Student: The target is the putative pterin-4-alpha-carbinolamine dehydratase from Dechloromonas aromatica.

Target sequence: MATSCNLADRQCTPCEGGIAPLENSVAAVMLDTLPGWTLDGQRLDKTYVFRNHYEAMAFVNAIAWVSHRENHHPELIVGYKDVRVRYWTHAIGGLSENDFICAAKLEKLLEI

Starting minibinder sequence: GRRHERARVRVLGEEFVVDARLVARERLERDGRPYVLYTLRSRIRINDGDVMRFTLRRERPVGAAPDQSESELIKVPFAPLVRAFNRMIDRLI

Predicted complex (target, then binder):
């Protein structure tokens, strides 16, 4: 079993426009490891629902911290108690491993 | 220009610079009661890092008092930053 098999344990790497987006079959395999995430076009997508406004905003702030550390940022649409998170890699016009790595890290934020 | 709010908050030894700007108001009804849907554009920057941008959407019944609970605020991660966002949103809408 190779080191860093879990997406959440990996680190994002710089992704420049010279790299092709992940093939659909590869993206599908990575998606299977991310509960509740779906593909919406060329975007990795999930909406989180929280008990109250304060937990939703705390999650937004935690996402900002992960994004800062990984230097990879999602699009967010934040309601009163819900947070829609969308990942894609603009430089390549599609999905990269970074998108899936960051989504996995968000799932880890909600684990104890 | 448009009115916006900003704040600088230190959390966990990091400096967060945050802002919000009201960009839209839309009237709607729910069960015959009038509401306003506010759309804000917001940004977070930590230290000198890249900016994370996001959209905030808030619905409020016309004439309703603000609904805030400080006890819940105390128990969340990044509480000072959440408080700053709440104050900015209240001043904008």

Tutor: All structures and outcomes here are computed predictions, and none has been confirmed by experiment.

Student: What happens on changing the binder's phenylalanine 54 to valine and arginine 58 to serine?

Tutor: Both sit on strand 4. Phe54 rests against the target's Val60, Leu76 and Val78, while Arg58 touches target Tyr80 and hydrogen bonds to His53 and the backbone of Val78 and Gly79. Predicted binding is much weaker, and the binder has no reliable placement. Valine may underfill the hydrophobic patch and serine lacks arginine's reach, but their effects can't be separated.

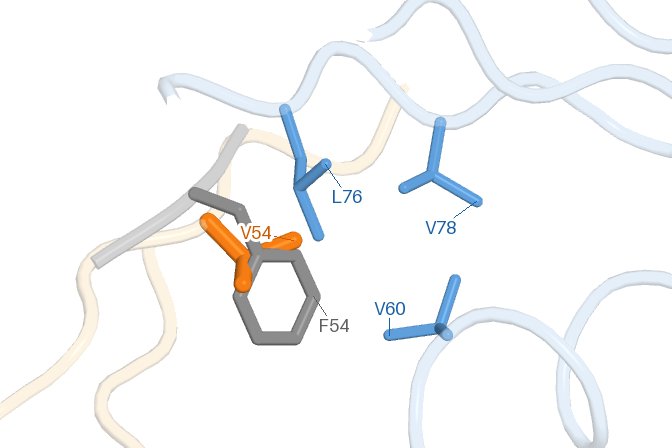
Binder phenylalanine 54 to valine, with the old side chain gray, the new one orange, and target Val60, Leu76 and Val78 blue. In every panel, a dashed line is a polar contact in that particular model; the text counts only contacts that most of the models share.

Student: What about arginine 57 to tryptophan, leucine 81 to histidine and asparagine 86 to histidine?

Tutor: Arg57, on strand 4, touches target Ile77 and pairs backbones with Val78. On helix 2, Leu81 meets target Asn61, and Asn86 hydrogen bonds to target His53. This mutant is predicted to destabilize the complex greatly. Its placement is too uncertain for contacts to explain why.

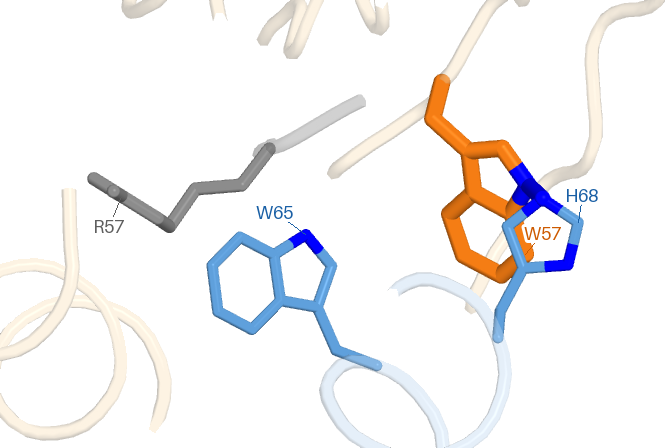
Arginine 57 to tryptophan, with the old binder overlaid on the new pose, beside target Trp65 and His68.

Student: And aspartate 67 to tryptophan, valine 76 to leucine and valine 82 to tryptophan?

Tutor: In the binder's loops, Asp67 grazes target Tyr80, and Val76 meets target Tyr54, Glu55 and Ala58. Val82, on helix 2, lies against target Tyr54, Met57 and Ala58. Predicted binding is far weaker, so the start remains the baseline. No dependable arrangement emerges, though the larger side chains may crowd the target helix.

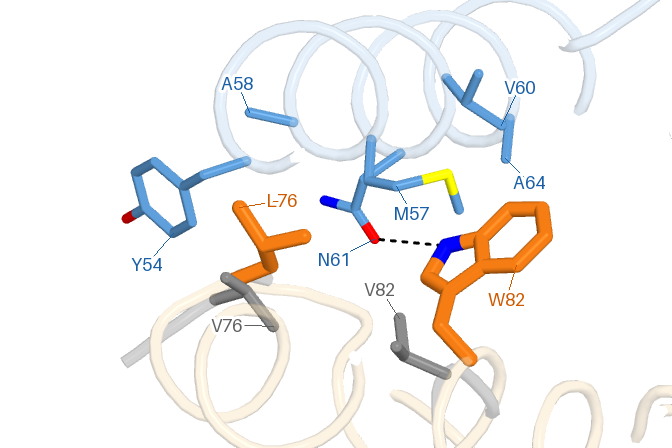
Valine 82 to tryptophan and valine 76 to leucine, with the old binder overlaid on the new pose, near target Tyr54, Met57 and Ala58.

Student: How about aspartate 50 to proline, arginine 58 to phenylalanine and asparagine 86 to leucine?

Tutor: Asp50, in a loop, only brushes target Asn71 and His73, while Arg58 and Asn86 both hydrogen bond to target His53. Together the substitutions are predicted to stabilize the complex, and this becomes the baseline. Pro50 settles against target His73, Phe58 keeps target Tyr80 without arginine's hydrogen bonds, and Leu86 covers target His53 and Tyr54. Binder Asp67 also gains hydrogen bonds to target Tyr54 and Tyr80. Nonpolar contact with these rings may help, but no single substitution can take the credit.

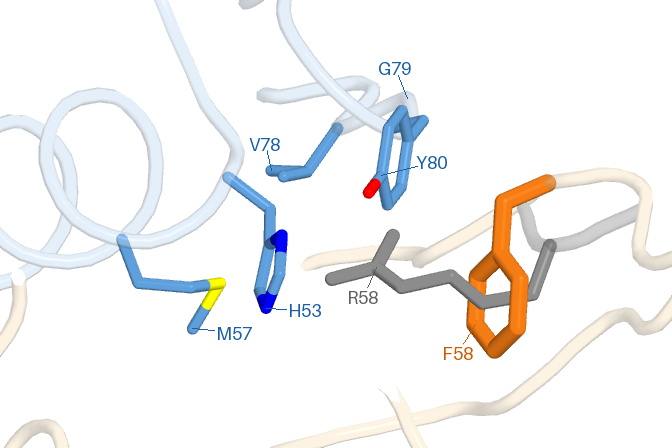
Arginine 58 to phenylalanine, with target His53, Val78, Gly79 and Tyr80.

Student: What do isoleucine 44 to methionine and aspartate 67 to phenylalanine do?

Tutor: Ile44, on strand 3, touches target Ala64, and Asp67 makes those new hydrogen bonds. Predicted binding is essentially unchanged, so the baseline stays. Met44 still meets Ala64, while Phe67 lies against target His53, Tyr54 and Tyr80, perhaps trading hydrogen bonds for ring contacts of similar worth.

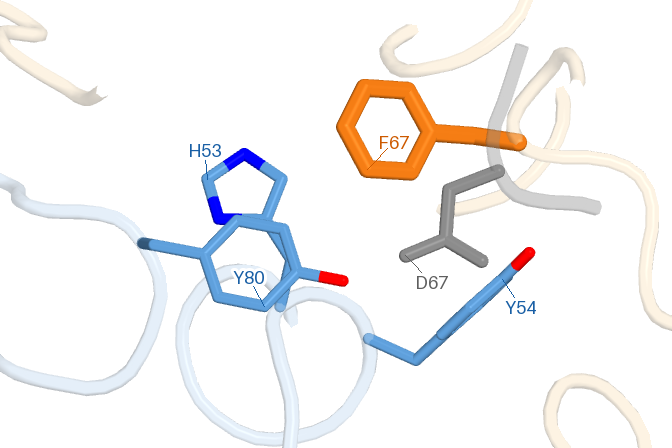
Aspartate 67 to phenylalanine, with target His53, Tyr54 and Tyr80.

Student: And valine 76 to serine alone?

Tutor: This loop valine sits against the target helix at Tyr54, Glu55 and Ala58. The substitution is predicted to destabilize the complex. Serine only skims Ala58, and although binder Glu70 and Ile74 pick up Tyr54, contacts elsewhere are lost, including Pro50 with target His73. The site probably needs valine's nonpolar bulk.

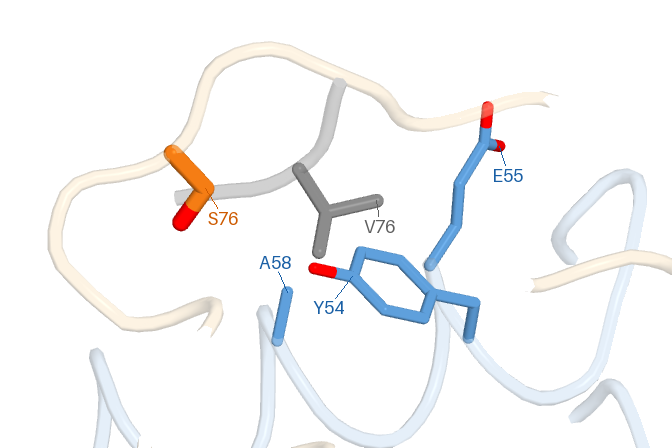
Valine 76 to serine, with target Tyr54, Glu55 and Ala58.

Student: What follows from isoleucine 46 to threonine with phenylalanine 78 to glutamine?

Tutor: Ile46, on strand 3, contacts target Ala64, Trp65 and His68, and the loop residue Phe78 covers target Asn61 and Ala62. Predicted binding becomes much weaker, with no trustworthy placement. Both replacements are smaller and more polar, so they plausibly strip hydrophobic cover from the target helix.

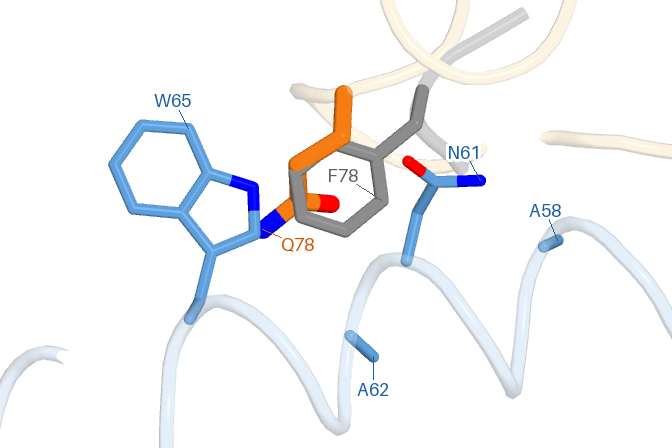
Phenylalanine 78 to glutamine, with target Ala58, Asn61, Ala62 and Trp65.

Student: How does aspartate 67 to methionine fare with phenylalanine 85 to tyrosine?

Tutor: Asp67 hydrogen bonds to target Tyr54 and Tyr80, and Phe85, on helix 2, touches target Met57. The complex is predicted to be about as stable as before, and neither substitution is kept. Met67 meets target His53 and Tyr80 and retains the backbone hydrogen bond to Tyr54. Tyr85 still touches Met57, its hydroxyl apparently adding little.

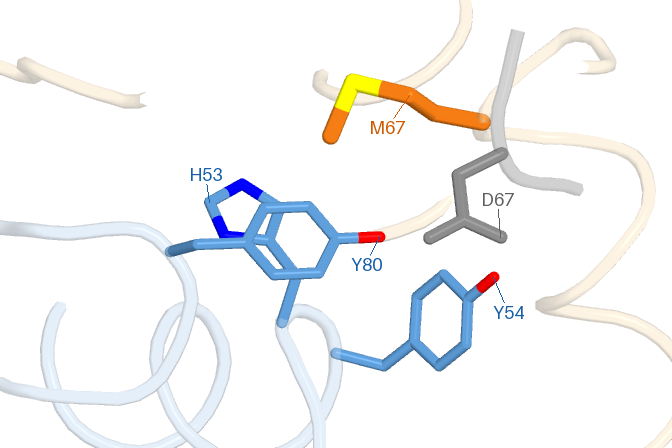
Aspartate 67 to methionine, with target His53, Tyr54 and Tyr80.

Student: What about methionine 52 to leucine and phenylalanine 58 to arginine?

Tutor: On strand 4, Met52 nestles among target Ile63, Ala64, His73 and Leu76, and Phe58 leans on target Tyr80. Predicted binding is stronger, making this mutant the baseline. Leu52 keeps methionine's partners and may also reach target Pro74. The restored Arg58 touches Tyr80 and hydrogen bonds to the backbone of target Gly79. Either a snugger branched side chain or that bond could be responsible, so the earlier gain may not have needed Phe58.

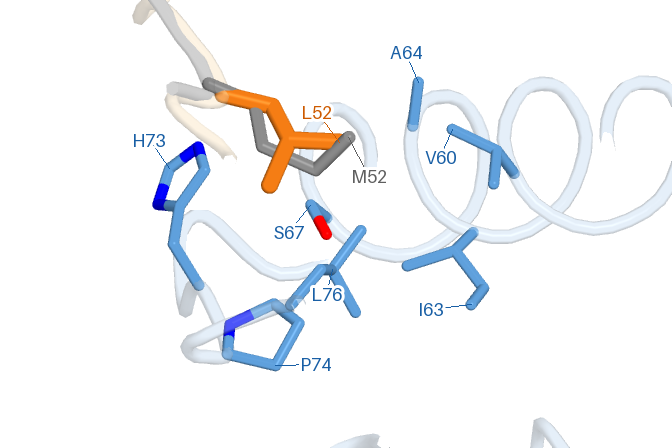
Methionine 52 to leucine, with target Ile63, Ala64, His73, Pro74 and Leu76.

Student: And phenylalanine 85 to glutamine?

Tutor: Phe85 reaches from helix 2 to target Met57. This substitution is predicted to stabilize the complex and joins the baseline. Gln85 holds on to Met57 and adds a hydrogen bond to target Asn61, although binder Leu56 loses touch with Met57. The flexible amide probably satisfies a polar partner that neither phenylalanine nor tyrosine engages.

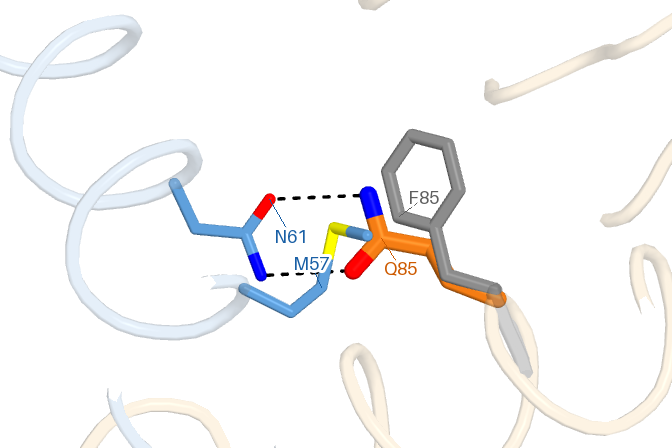
Phenylalanine 85 to glutamine, with target Met57 and Asn61.

Student: What comes of threonine 55 to leucine, arginine 57 to isoleucine and arginine 58 to glutamine?

Tutor: All lie on strand 4. Thr55 pairs backbones with target Leu76 and Val78, Arg57 engages target Ile77 and Val78, and Arg58 meets target Gly79 and Tyr80. A large destabilization is predicted, and the binder's position becomes uncertain. Losing both arginines or disturbing the strand pairing might be the cause, but there are no reliable contacts to judge from.

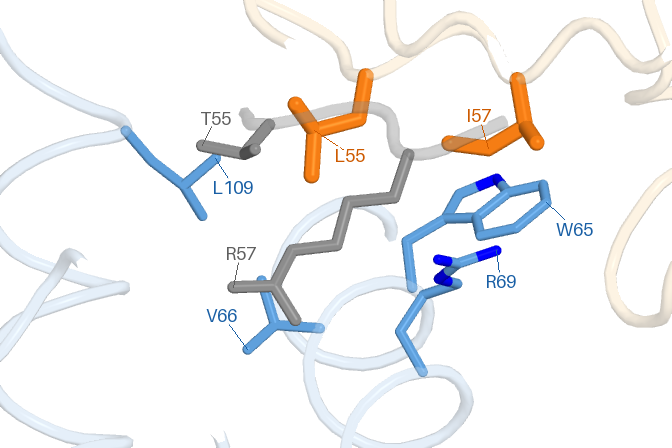
Threonine 55 to leucine and arginine 57 to isoleucine, with the old binder overlaid on the new pose, near target Trp65, Val66, Arg69 and Leu109.

Student: How about leucine 56 to phenylalanine?

Tutor: Leu56, also on strand 4, touches target Val78. Predicted binding is weaker than the baseline's. Phe56 reaches target Met57 as well as Val78, but among other rearrangements, binder Arg58 loses target Tyr80 and binder Ile46 loses target Ala64. The ring may be too bulky, gaining a local contact at the expense of the wider fit.

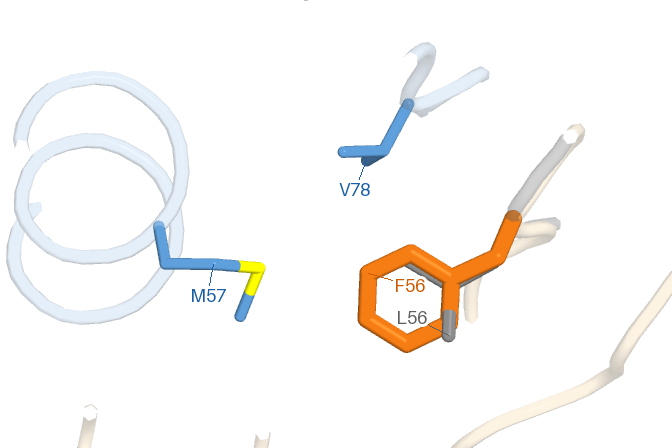
Leucine 56 to phenylalanine, with target Met57 and Val78.

Student: And phenylalanine 54 to tryptophan, threonine 55 to isoleucine and arginine 58 to methionine?

Tutor: Phe54 fills the patch of target Val60, Leu76 and Val78, Thr55 pairs with the target strand, and Arg58 bonds to target Gly79. The combination is predicted to destabilize the complex. Trp54 keeps the same partners, but the binder shifts, Ile55 lacks the backbone bond to Leu76, and Met58 retains only target Tyr80. The larger ring may push the strands out of alignment, though its effect isn't isolated.

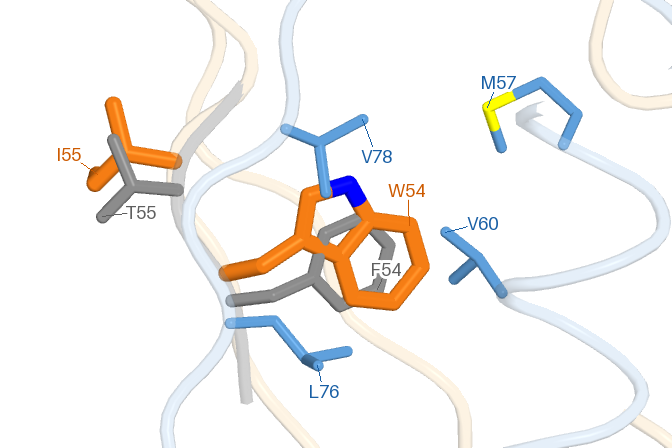
Phenylalanine 54 to tryptophan and threonine 55 to isoleucine, with target Met57, Val60, Leu76 and Val78.

Student: What about threonine 55 to arginine, leucine 56 to phenylalanine and phenylalanine 78 to histidine?

Tutor: Thr55 and Leu56 both meet the target strand at Val78, and Phe78 covers target Asn61 and Ala62. Here predicted binding is weaker. Arg55 preserves the backbone pairing, touches target Ile77 and forms a salt bridge with target Glu75. Phe56 again reaches target Met57, while His78 finds no lasting partner. Any benefit from the salt bridge seems outweighed by the loss of Phe78, by Phe56, which is unfavorable alone, or by both.

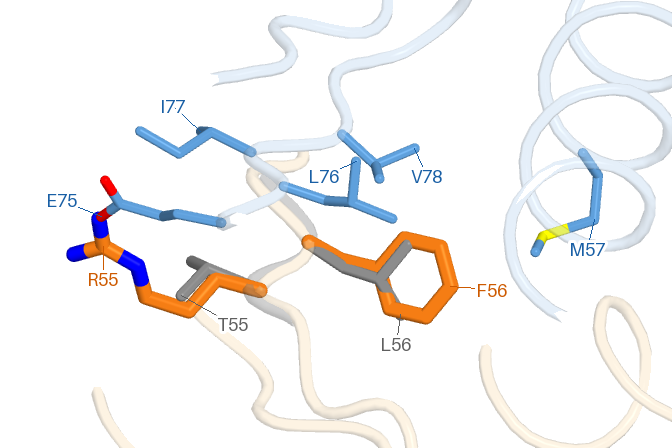
Threonine 55 to arginine and leucine 56 to phenylalanine, with target Met57, Glu75, Ile77 and Val78.

Student: Which design comes out best overall?

Tutor: The one carrying aspartate 50 to proline, methionine 52 to leucine, phenylalanine 85 to glutamine and asparagine 86 to leucine. Its predicted binding is much stronger than the start's, and its interface is modelled with confidence.

Final sequence: GRRHERARVRVLGEEFVVDARLVARERLERDGRPYVLYTLRSRIRINDGPVLRFTLRRERPVGAAPDQSESELIKVPFAPLVRAQLRMIDRLI

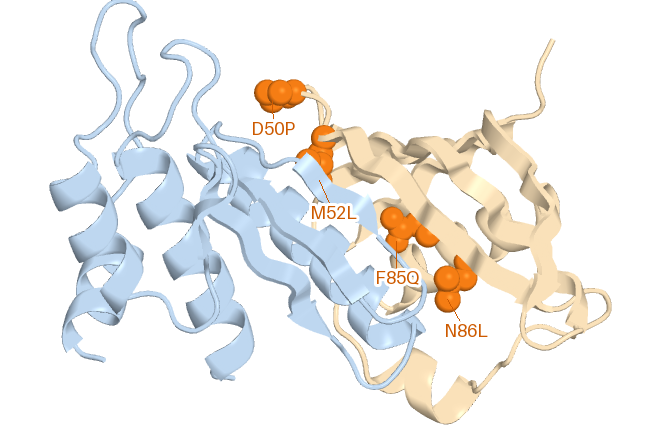
The whole final complex, with the target pale blue, the binder pale orange and side chains that differ from the start as orange spheres.

Student: So what does this target want from a binder?

Tutor: The predictions favor a strand that pairs with target Leu76 and Val78 through the backbone of binder positions 55 and 57. Around it they favor well-sized hydrophobic side chains, Leu52, Phe54 and Leu56, with Pro50 against target His73 and Arg58 reaching target Gly79 and Tyr80. Along the target helix, they favor nonpolar cover from binder Ile46, Val76, Phe78, Val82 and Leu86, plus an amide at 85 to hydrogen bond with target Asn61.

They disfavor a small polar residue at binder position 76 and an aromatic ring at 56. Those lessons and Gln85 rest on single substitutions. Combined mutants argue more tentatively against polar replacements at 46 and 78, resizing Phe54, or tryptophan at 82, and suggest little to gain from a larger nonpolar side chain at 67.